# Side-chain changes in a minibinder against a DUF3304 domain-containing protein

The target was a DUF3304 domain-containing protein from Gammaproteobacteria.

Target sequence: MRKSLPVLVFDAIWTLLPRWGRWLAGALLVGYLVWFLAIKESFGGAYLVLNNLMDRPISYVYVNGNMGPNAFAFDGFNAGGGKSAGPYDISGKTVTIEWELDMTRAQKEAGYRFEKHKVTLPMPERKQGDRYFYTLIMPNNEVQVRWSPEFGAFKDVIATYRTRKN

Starting binder sequence: MISEELARRILEAFREYYRENKKLRLSDDELFSPEALEDFTFEDLQDVFEQYNIFLSEQDASDFYSQLRFEVRER

Predicted starting complex, target first:
Amino acid sequence: MRKSLPVLVFDAIWTLLPRWGRWLAGALLVGYLVWFLAIKESFGGAYLVLNNLMDRPISYVYVNGNMGPNAFAFDGFNAGGGKSAGPYDISGKTVTIEWELDMTRAQKEAGYRFEKHKVTLPMPERKQGDRYFYTLIMPNNEVQVRWSPEFGAFKDVIATYRTRKN
Amino acid sequence: MISEELARRILEAFREYYRENKKLRLSDDELFSPEALEDFTFEDLQDVFEQYNIFLSEQDASDFYSQLRFEVRER
Repeated sequence: MRKSLPVLVFDAIWTLLPRWGRWLAGALLVGYLVWFLAIKESFGGAYLVLNNLMDRPISYVYVNGNMGPNAFAFDGFNAGGGKSAGPYDISGKTVTIEWELDMTRAQKEAGYRFEKHKVTLPMPERKQGDRYFYTLIMPNNEVQVRWSPEFGAFKDVIATYRTRKN
Repeated sequence: MISEELARRILEAFREYYRENKKLRLSDDELFSPEALEDFTFEDLQDVFEQYNIFLSEQDASDFYSQLRFEVRER
């Protein structure tokens, strides 16, 4: 086997490196691969969850072009929804939430019609382990969004809307 | 999970619903048009499924309805 001049120069340089220098280069490569894999795993897919505090059902929600779940109307104690959809890639500096208000039979008879709504919000900070992107639709079509590692991201807010009947 | 047979029964139920309740004879392309579904609520879907003996879980019916409303939104 004939070695080219560039290969002979490389071999000479590599053999001239001190033993600790070759060990250090290997350690840096391994460190880089570990760092790369850890960073790549930090931003896995996300599941969309919808919670609804309106007295109207929601036909669908749409989050940065991804279809999320639907929700029943708030019943005065439990928020509608809680189902998940996904996983999706939910990223960017902003998030656009689009939803459609449905009607109960009583609401349809009272003259309500489908309503389409859209809002763009700052993207909340996603932390390591966050797997769920929560959207909360509130009275007067106000919207809050949160990242969460587990279900129940809006328990605190939902509790403040309970109208409890004893 | 909607089988091919169940999907066919759903299609026929929608065709009969429009014929009986809206007095419309719609082609298959028209059954799920924006015009046909302009006032079609989830409770209306539940009524159709009950009237024509379509047995889906509430979750599956909700998922079907959400996809239907979303597709109408795109057209």

All structures and effects on binding described here were computed, and are best read as plausible estimates rather than measurements.

## Candidate 1: glutamine in place of Phe42, phenylalanine in place of Gln67, histidine in place of Phe70

Predicted affinity decreased with these three binder changes, and the starting sequence remained the working design. In helix 2, Gln42 still packed against target Phe72 and added hydrogen bonds to Asn70 and the Ala71 backbone. In helix 3, His70 added a hydrogen bond to target Tyr62, but Phe67 only grazed target Met67, where glutamine had packed. The new bonds may not have repaid the lost hydrophobic surface.

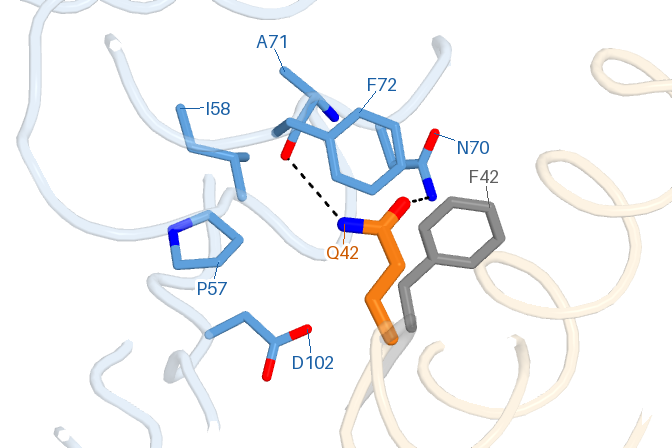
Glutamine in place of Phe42 near target Asn70, Ala71 and Phe72, with the old binder overlaid on the new pose (old side chain gray, new orange, target blue). Each close-up shows one of several predicted models, with close polar atoms joined by dashes; the text goes by what most predictions agree on, which may be fewer bonds.

## Candidate 2: methionine in place of Leu37

Predicted affinity was essentially unchanged, and the change was not kept. Both hydrophobic side chains at this binder loop position only brushed target Phe114.

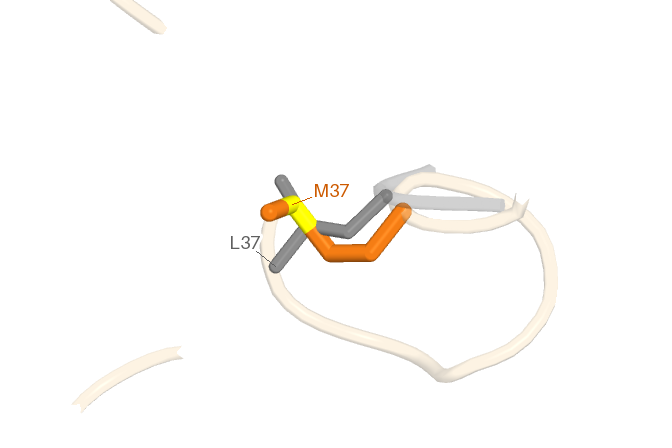
Methionine in place of Leu37, with no target residue close enough to draw.

## Candidate 3: alanine in place of Tyr65, methionine in place of Phe70

The pair brought a large predicted loss and was discarded. The binder could no longer be placed reliably, leaving new contacts unknown. Its Tyr65 had packed against and hydrogen-bonded to target Asp102, while its Phe70 had rested on target Tyr62 and Met67. Removing both rings probably weakened the hold of helix 3.

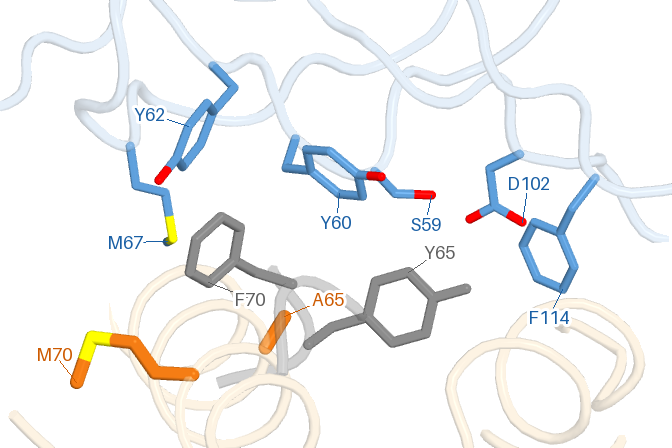
Alanine in place of Tyr65 and methionine in place of Phe70, overlaid on the earlier pose near target Tyr62, Met67 and Asp102.

## Candidate 4: serine in place of Arg73

Predicted affinity increased, and this became the working design. Late in binder helix 3, Arg73 had packed against target Tyr60 and formed a salt bridge with Glu98. Ser73 instead hydrogen-bonded to Tyr60 and lay against target Lys116, bonding to it through the serine backbone. Binder Ser66 also gained packing on Tyr60. A small neutral side chain may have suited this spot by letting the helix settle without bringing positive charge near the lysine.

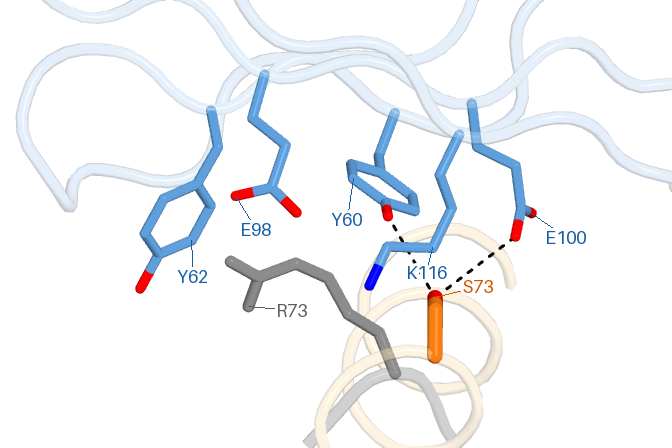
Serine in place of Arg73 beside target Tyr60, Glu98 and Lys116.

## Candidate 5: isoleucine in place of Gln59, asparagine in place of Phe70

This candidate came out behind in the prediction and was dropped. Binder Gln59 had lightly touched target Lys83 and Ser84, whereas isoleucine made no lasting contact. Binder Asn70 hydrogen-bonded to target Tyr62, but both it and Ser66 lost packing on target Tyr60, possibly the costlier effect.

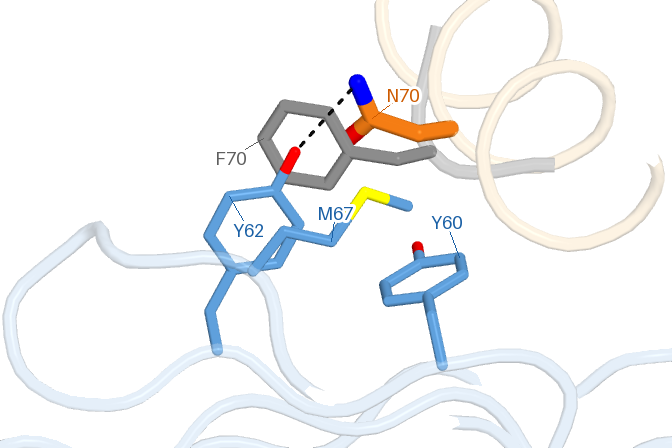
Asparagine in place of Phe70 beside target Tyr60, Tyr62 and Met67.

## Candidate 6: leucine in place of Phe14, methionine in place of Val48, tyrosine in place of Phe70

Predicted affinity was lower, so the working design stood. Binder Tyr70 retained packing on target Tyr60 and Tyr62 but left Met67, and binder Asp39 lost a salt bridge to target Lys108. Positions 14 and 48, in helices 1 and 2, made no steady target contact before or after, though they may have affected the binder's own packing.

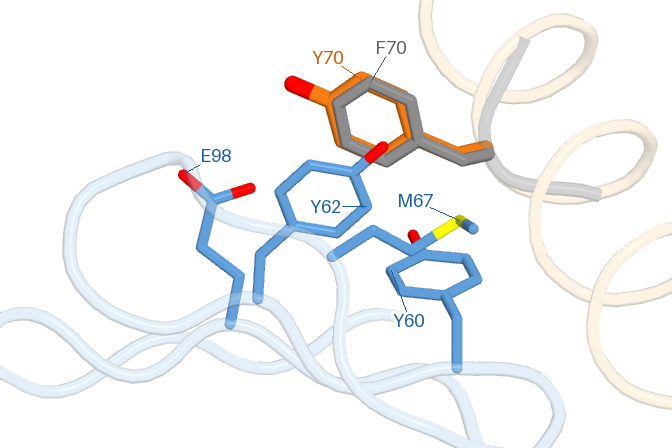
Tyrosine in place of Phe70 near target Tyr60, Tyr62 and Met67.

## Candidate 7: tyrosine in place of Phe42, glutamate in place of Gln51, tyrosine in place of Phe70

These changes gave a predicted gain and all entered the working design. Like phenylalanine, binder Tyr42 packed against target Phe72 and used its backbone to hydrogen-bond to Asp102. Position 51 in helix 2 stayed off the interface, while binder Ser62 gained packing on target Lys83. Tyr70 made the same contacts as in candidate 6, so the opposite outcomes probably arose from the accompanying changes. The contacts did not single one out.

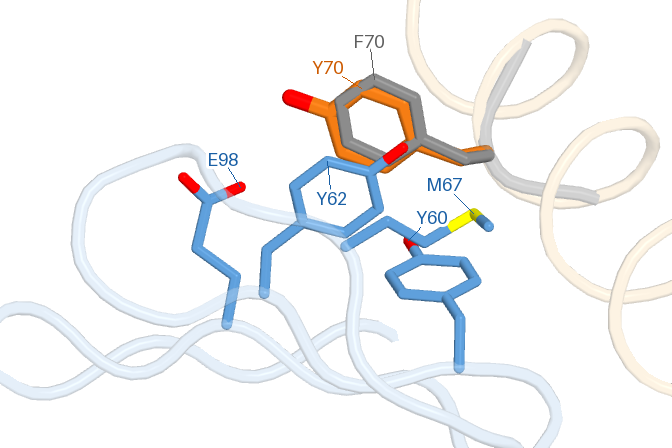
Tyrosine in place of Phe70 with target Tyr60, Tyr62, Met67 and Glu98.

## Candidate 8: aspartate in place of Thr41, threonine in place of Ser62, tyrosine in place of Ser66

The candidate scored far below the working design in predicted affinity and was rejected, its binding mode uncertain. Binder Thr41 had packed against target Met103, a poor partner for a charge. Both binder serines had hydrogen-bonded to the target around Asn70, with Ser66 also reaching the Ser59 backbone. Larger side chains may have crowded this close approach.

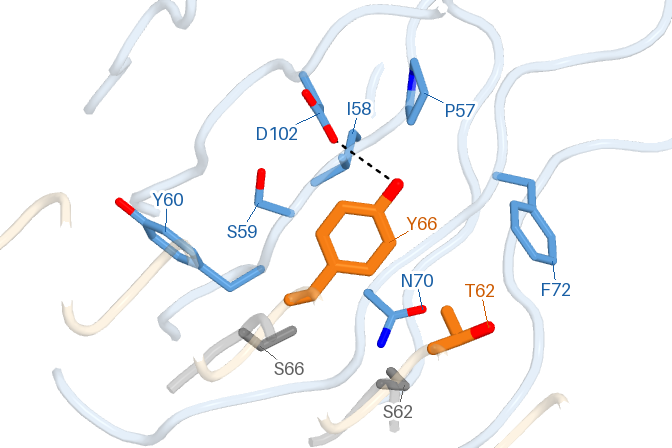
Threonine in place of Ser62 and tyrosine in place of Ser66 near target Ser59, Tyr60 and Asn70.

## Candidate 9: glycine in place of Asn53

Predicted affinity fell sharply, no dependable pose emerged, and the change was abandoned. Binder Asn53 had no steady target contact to lose. Glycine might have loosened the loop between helices 2 and 3.

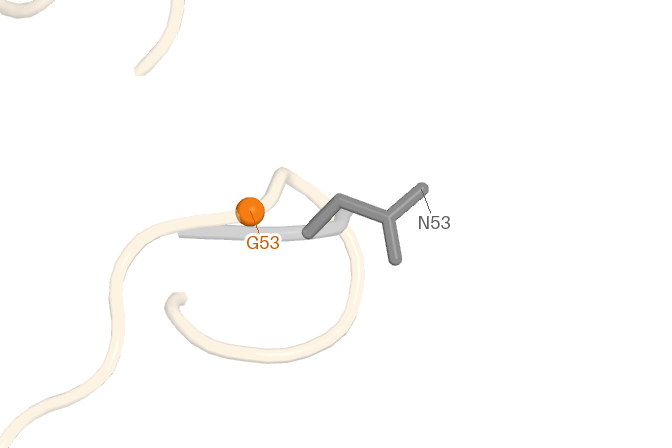
Glycine in place of Asn53, overlaid on the earlier pose, with no target residue close enough to draw.

## Candidate 10: aspartate in place of Glu38, tryptophan in place of Thr41, valine in place of Tyr65

A large predicted loss followed, with the complex poorly defined, and none of the changes was retained. In the binder loop, Glu38 had only skimmed target Phe114, while Thr41 had sat against Met103, where tryptophan may have been too bulky. Valine could not supply the hydrogen bond from binder Tyr65 to target Asp102.

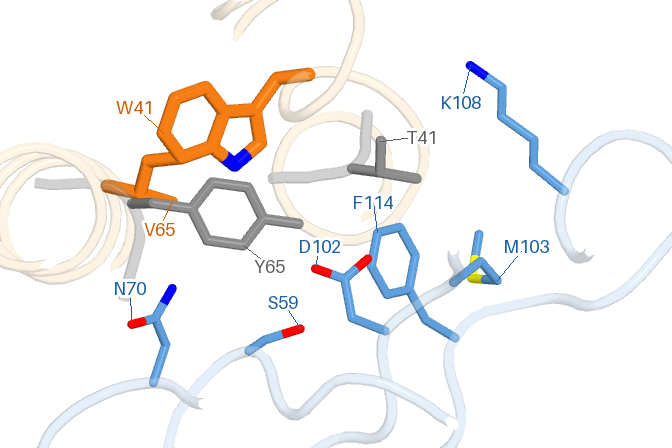
Tryptophan in place of Thr41 and valine in place of Tyr65, overlaid on the earlier pose near target Asp102 and Met103.

## Candidate 11: tyrosine in place of Phe40, aspartate in place of Tyr65, alanine in place of Ser66

This set came out far behind in the prediction, lacked a credible pose and was set aside. Binder Phe40 had made only glancing contact with target Phe114. More plausibly, the loss came from putting a negative charge near target Asp102 or removing the hydrogen-bonding hydroxyl of binder Ser66.

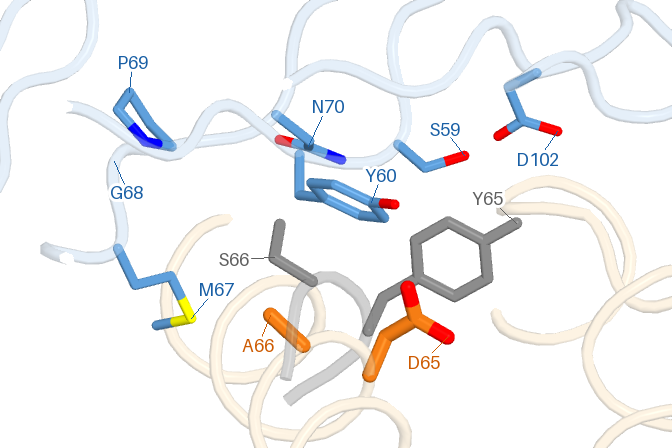
Aspartate in place of Tyr65 and alanine in place of Ser66, overlaid on the earlier pose near target Ser59, Asn70 and Asp102.

## Candidate 12: lysine in place of Arg19

Predicted affinity was much lower, the placement became unreliable, and arginine was retained. The change preserved charge at a binder helix 1 position with no persistent target contact, so the interface offered no explanation.

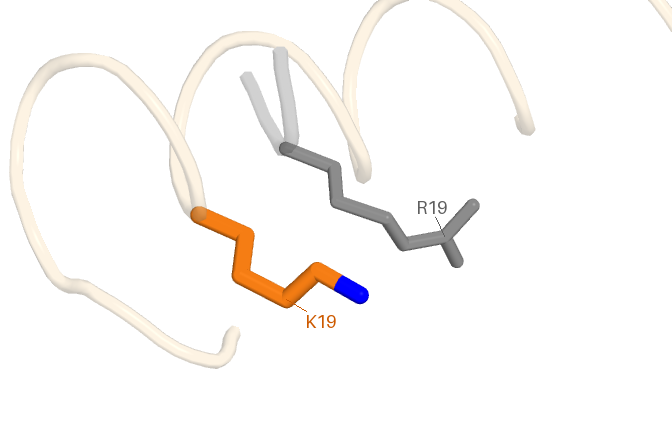
Lysine in place of Arg19, with no target residue close enough to draw.

## Candidate 13: leucine in place of Glu43, glycine in place of Ser62

The pair scored above the working design in predicted affinity and replaced it. In binder helix 2, Leu43 packed against target Thr104 and Arg105, giving up glutamate's salt bridge and hydrogen bond to that arginine. Binder Gly62 only grazed target Asn70 and Lys83, where serine had hydrogen-bonded and packed, respectively. Predicted binding thus improved despite fewer polar contacts, perhaps because glycine eased a tight fit.

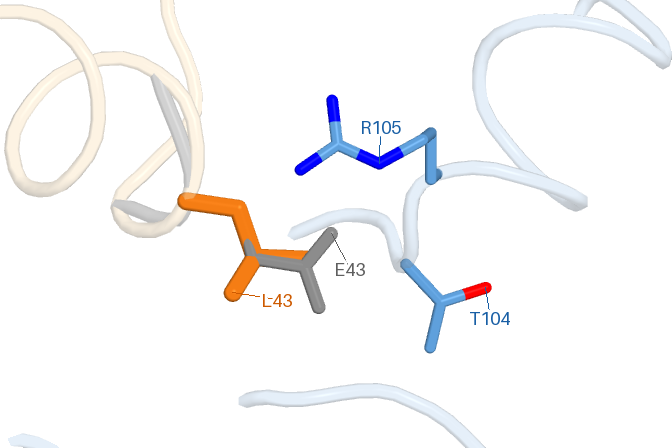
Leucine in place of Glu43 beside target Thr104 and Arg105.

## Candidate 14: glutamate in place of Leu43

Predicted affinity held about level, and leucine stayed. Binder Glu43 recovered its salt bridge and hydrogen bond to target Arg105, but the cost of shedding water may have offset them. Since this reversal preserved the preceding gain, Gly62 was its likely source.

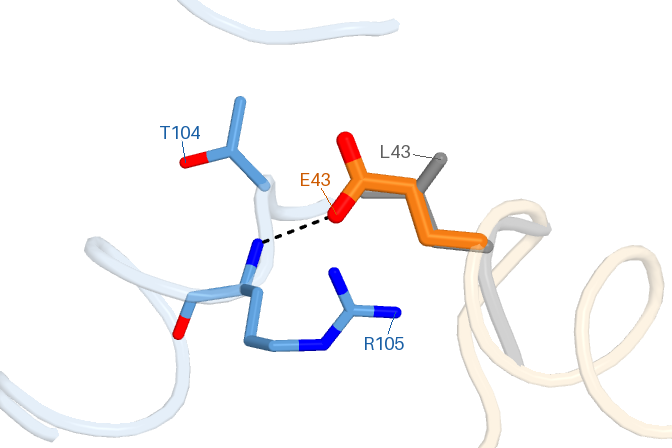
Glutamate in place of Leu43 beside target Thr104 and Arg105.

## Candidate 15: phenylalanine in place of Tyr42, serine in place of Gly62

Predicted affinity decreased, and neither reversal was adopted. Binder Phe42 kept tyrosine's contacts, while Ser62 hydrogen-bonded to target Asn70 and Lys83. However, binder Glu58 lost its salt bridge to Lys83, and binder Gln59 its hydrogen bond to the target Ser84 backbone. Serine may have displaced these interactions, although a contribution from position 42 could not be excluded.

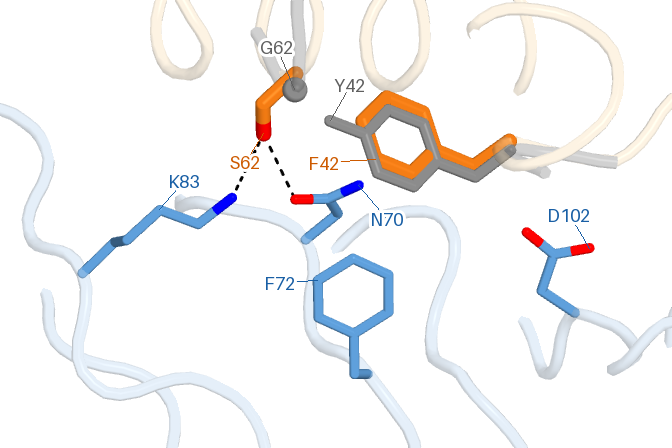
Phenylalanine in place of Tyr42 and serine in place of Gly62 near target Asn70, Phe72, Lys83 and Asp102.

## The final design and the target's preferences

Candidate 13 was the best overall, carrying Tyr42, Leu43, Glu51, Gly62, Tyr70 and Ser73. Its interface was confidently modelled, and its predicted affinity was far higher than at the start.

Final binder sequence: MISEELARRILEAFREYYRENKKLRLSDDELFSPEALEDFTYLDLQDVFEEYNIFLSEQDAGDFYSQLRYEVSER

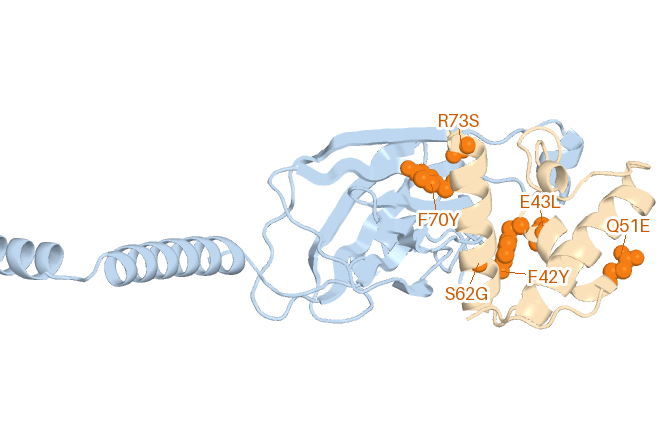
The final complex, with the target pale blue, the binder pale orange and side chains differing from the start as orange spheres.

The predictions favored aromatic binder residues at position 42 against target Phe72, at 65 (tyrosine) against Asp102, and at 70 against Tyr60 and Tyr62. Small residues suited the rest of that helix 3 face: glycine at 62 and serine at 66 and 73. Position 43 accepted leucine or glutamate. Binder Asp44, Asp47, Glu58 and Arg69, never varied, formed salt bridges with target Lys108, Arg105, Lys83 and Glu100, respectively.

The predictions disfavored candidates that replaced binder Thr41, Tyr65 or Ser66, or put histidine, asparagine or methionine at 70, although these changes always came in combination. Away from the interface, they favored leaving Arg19 and Asn53 intact. Extra hydrogen bonds or salt bridges did not by themselves ensure a predicted gain.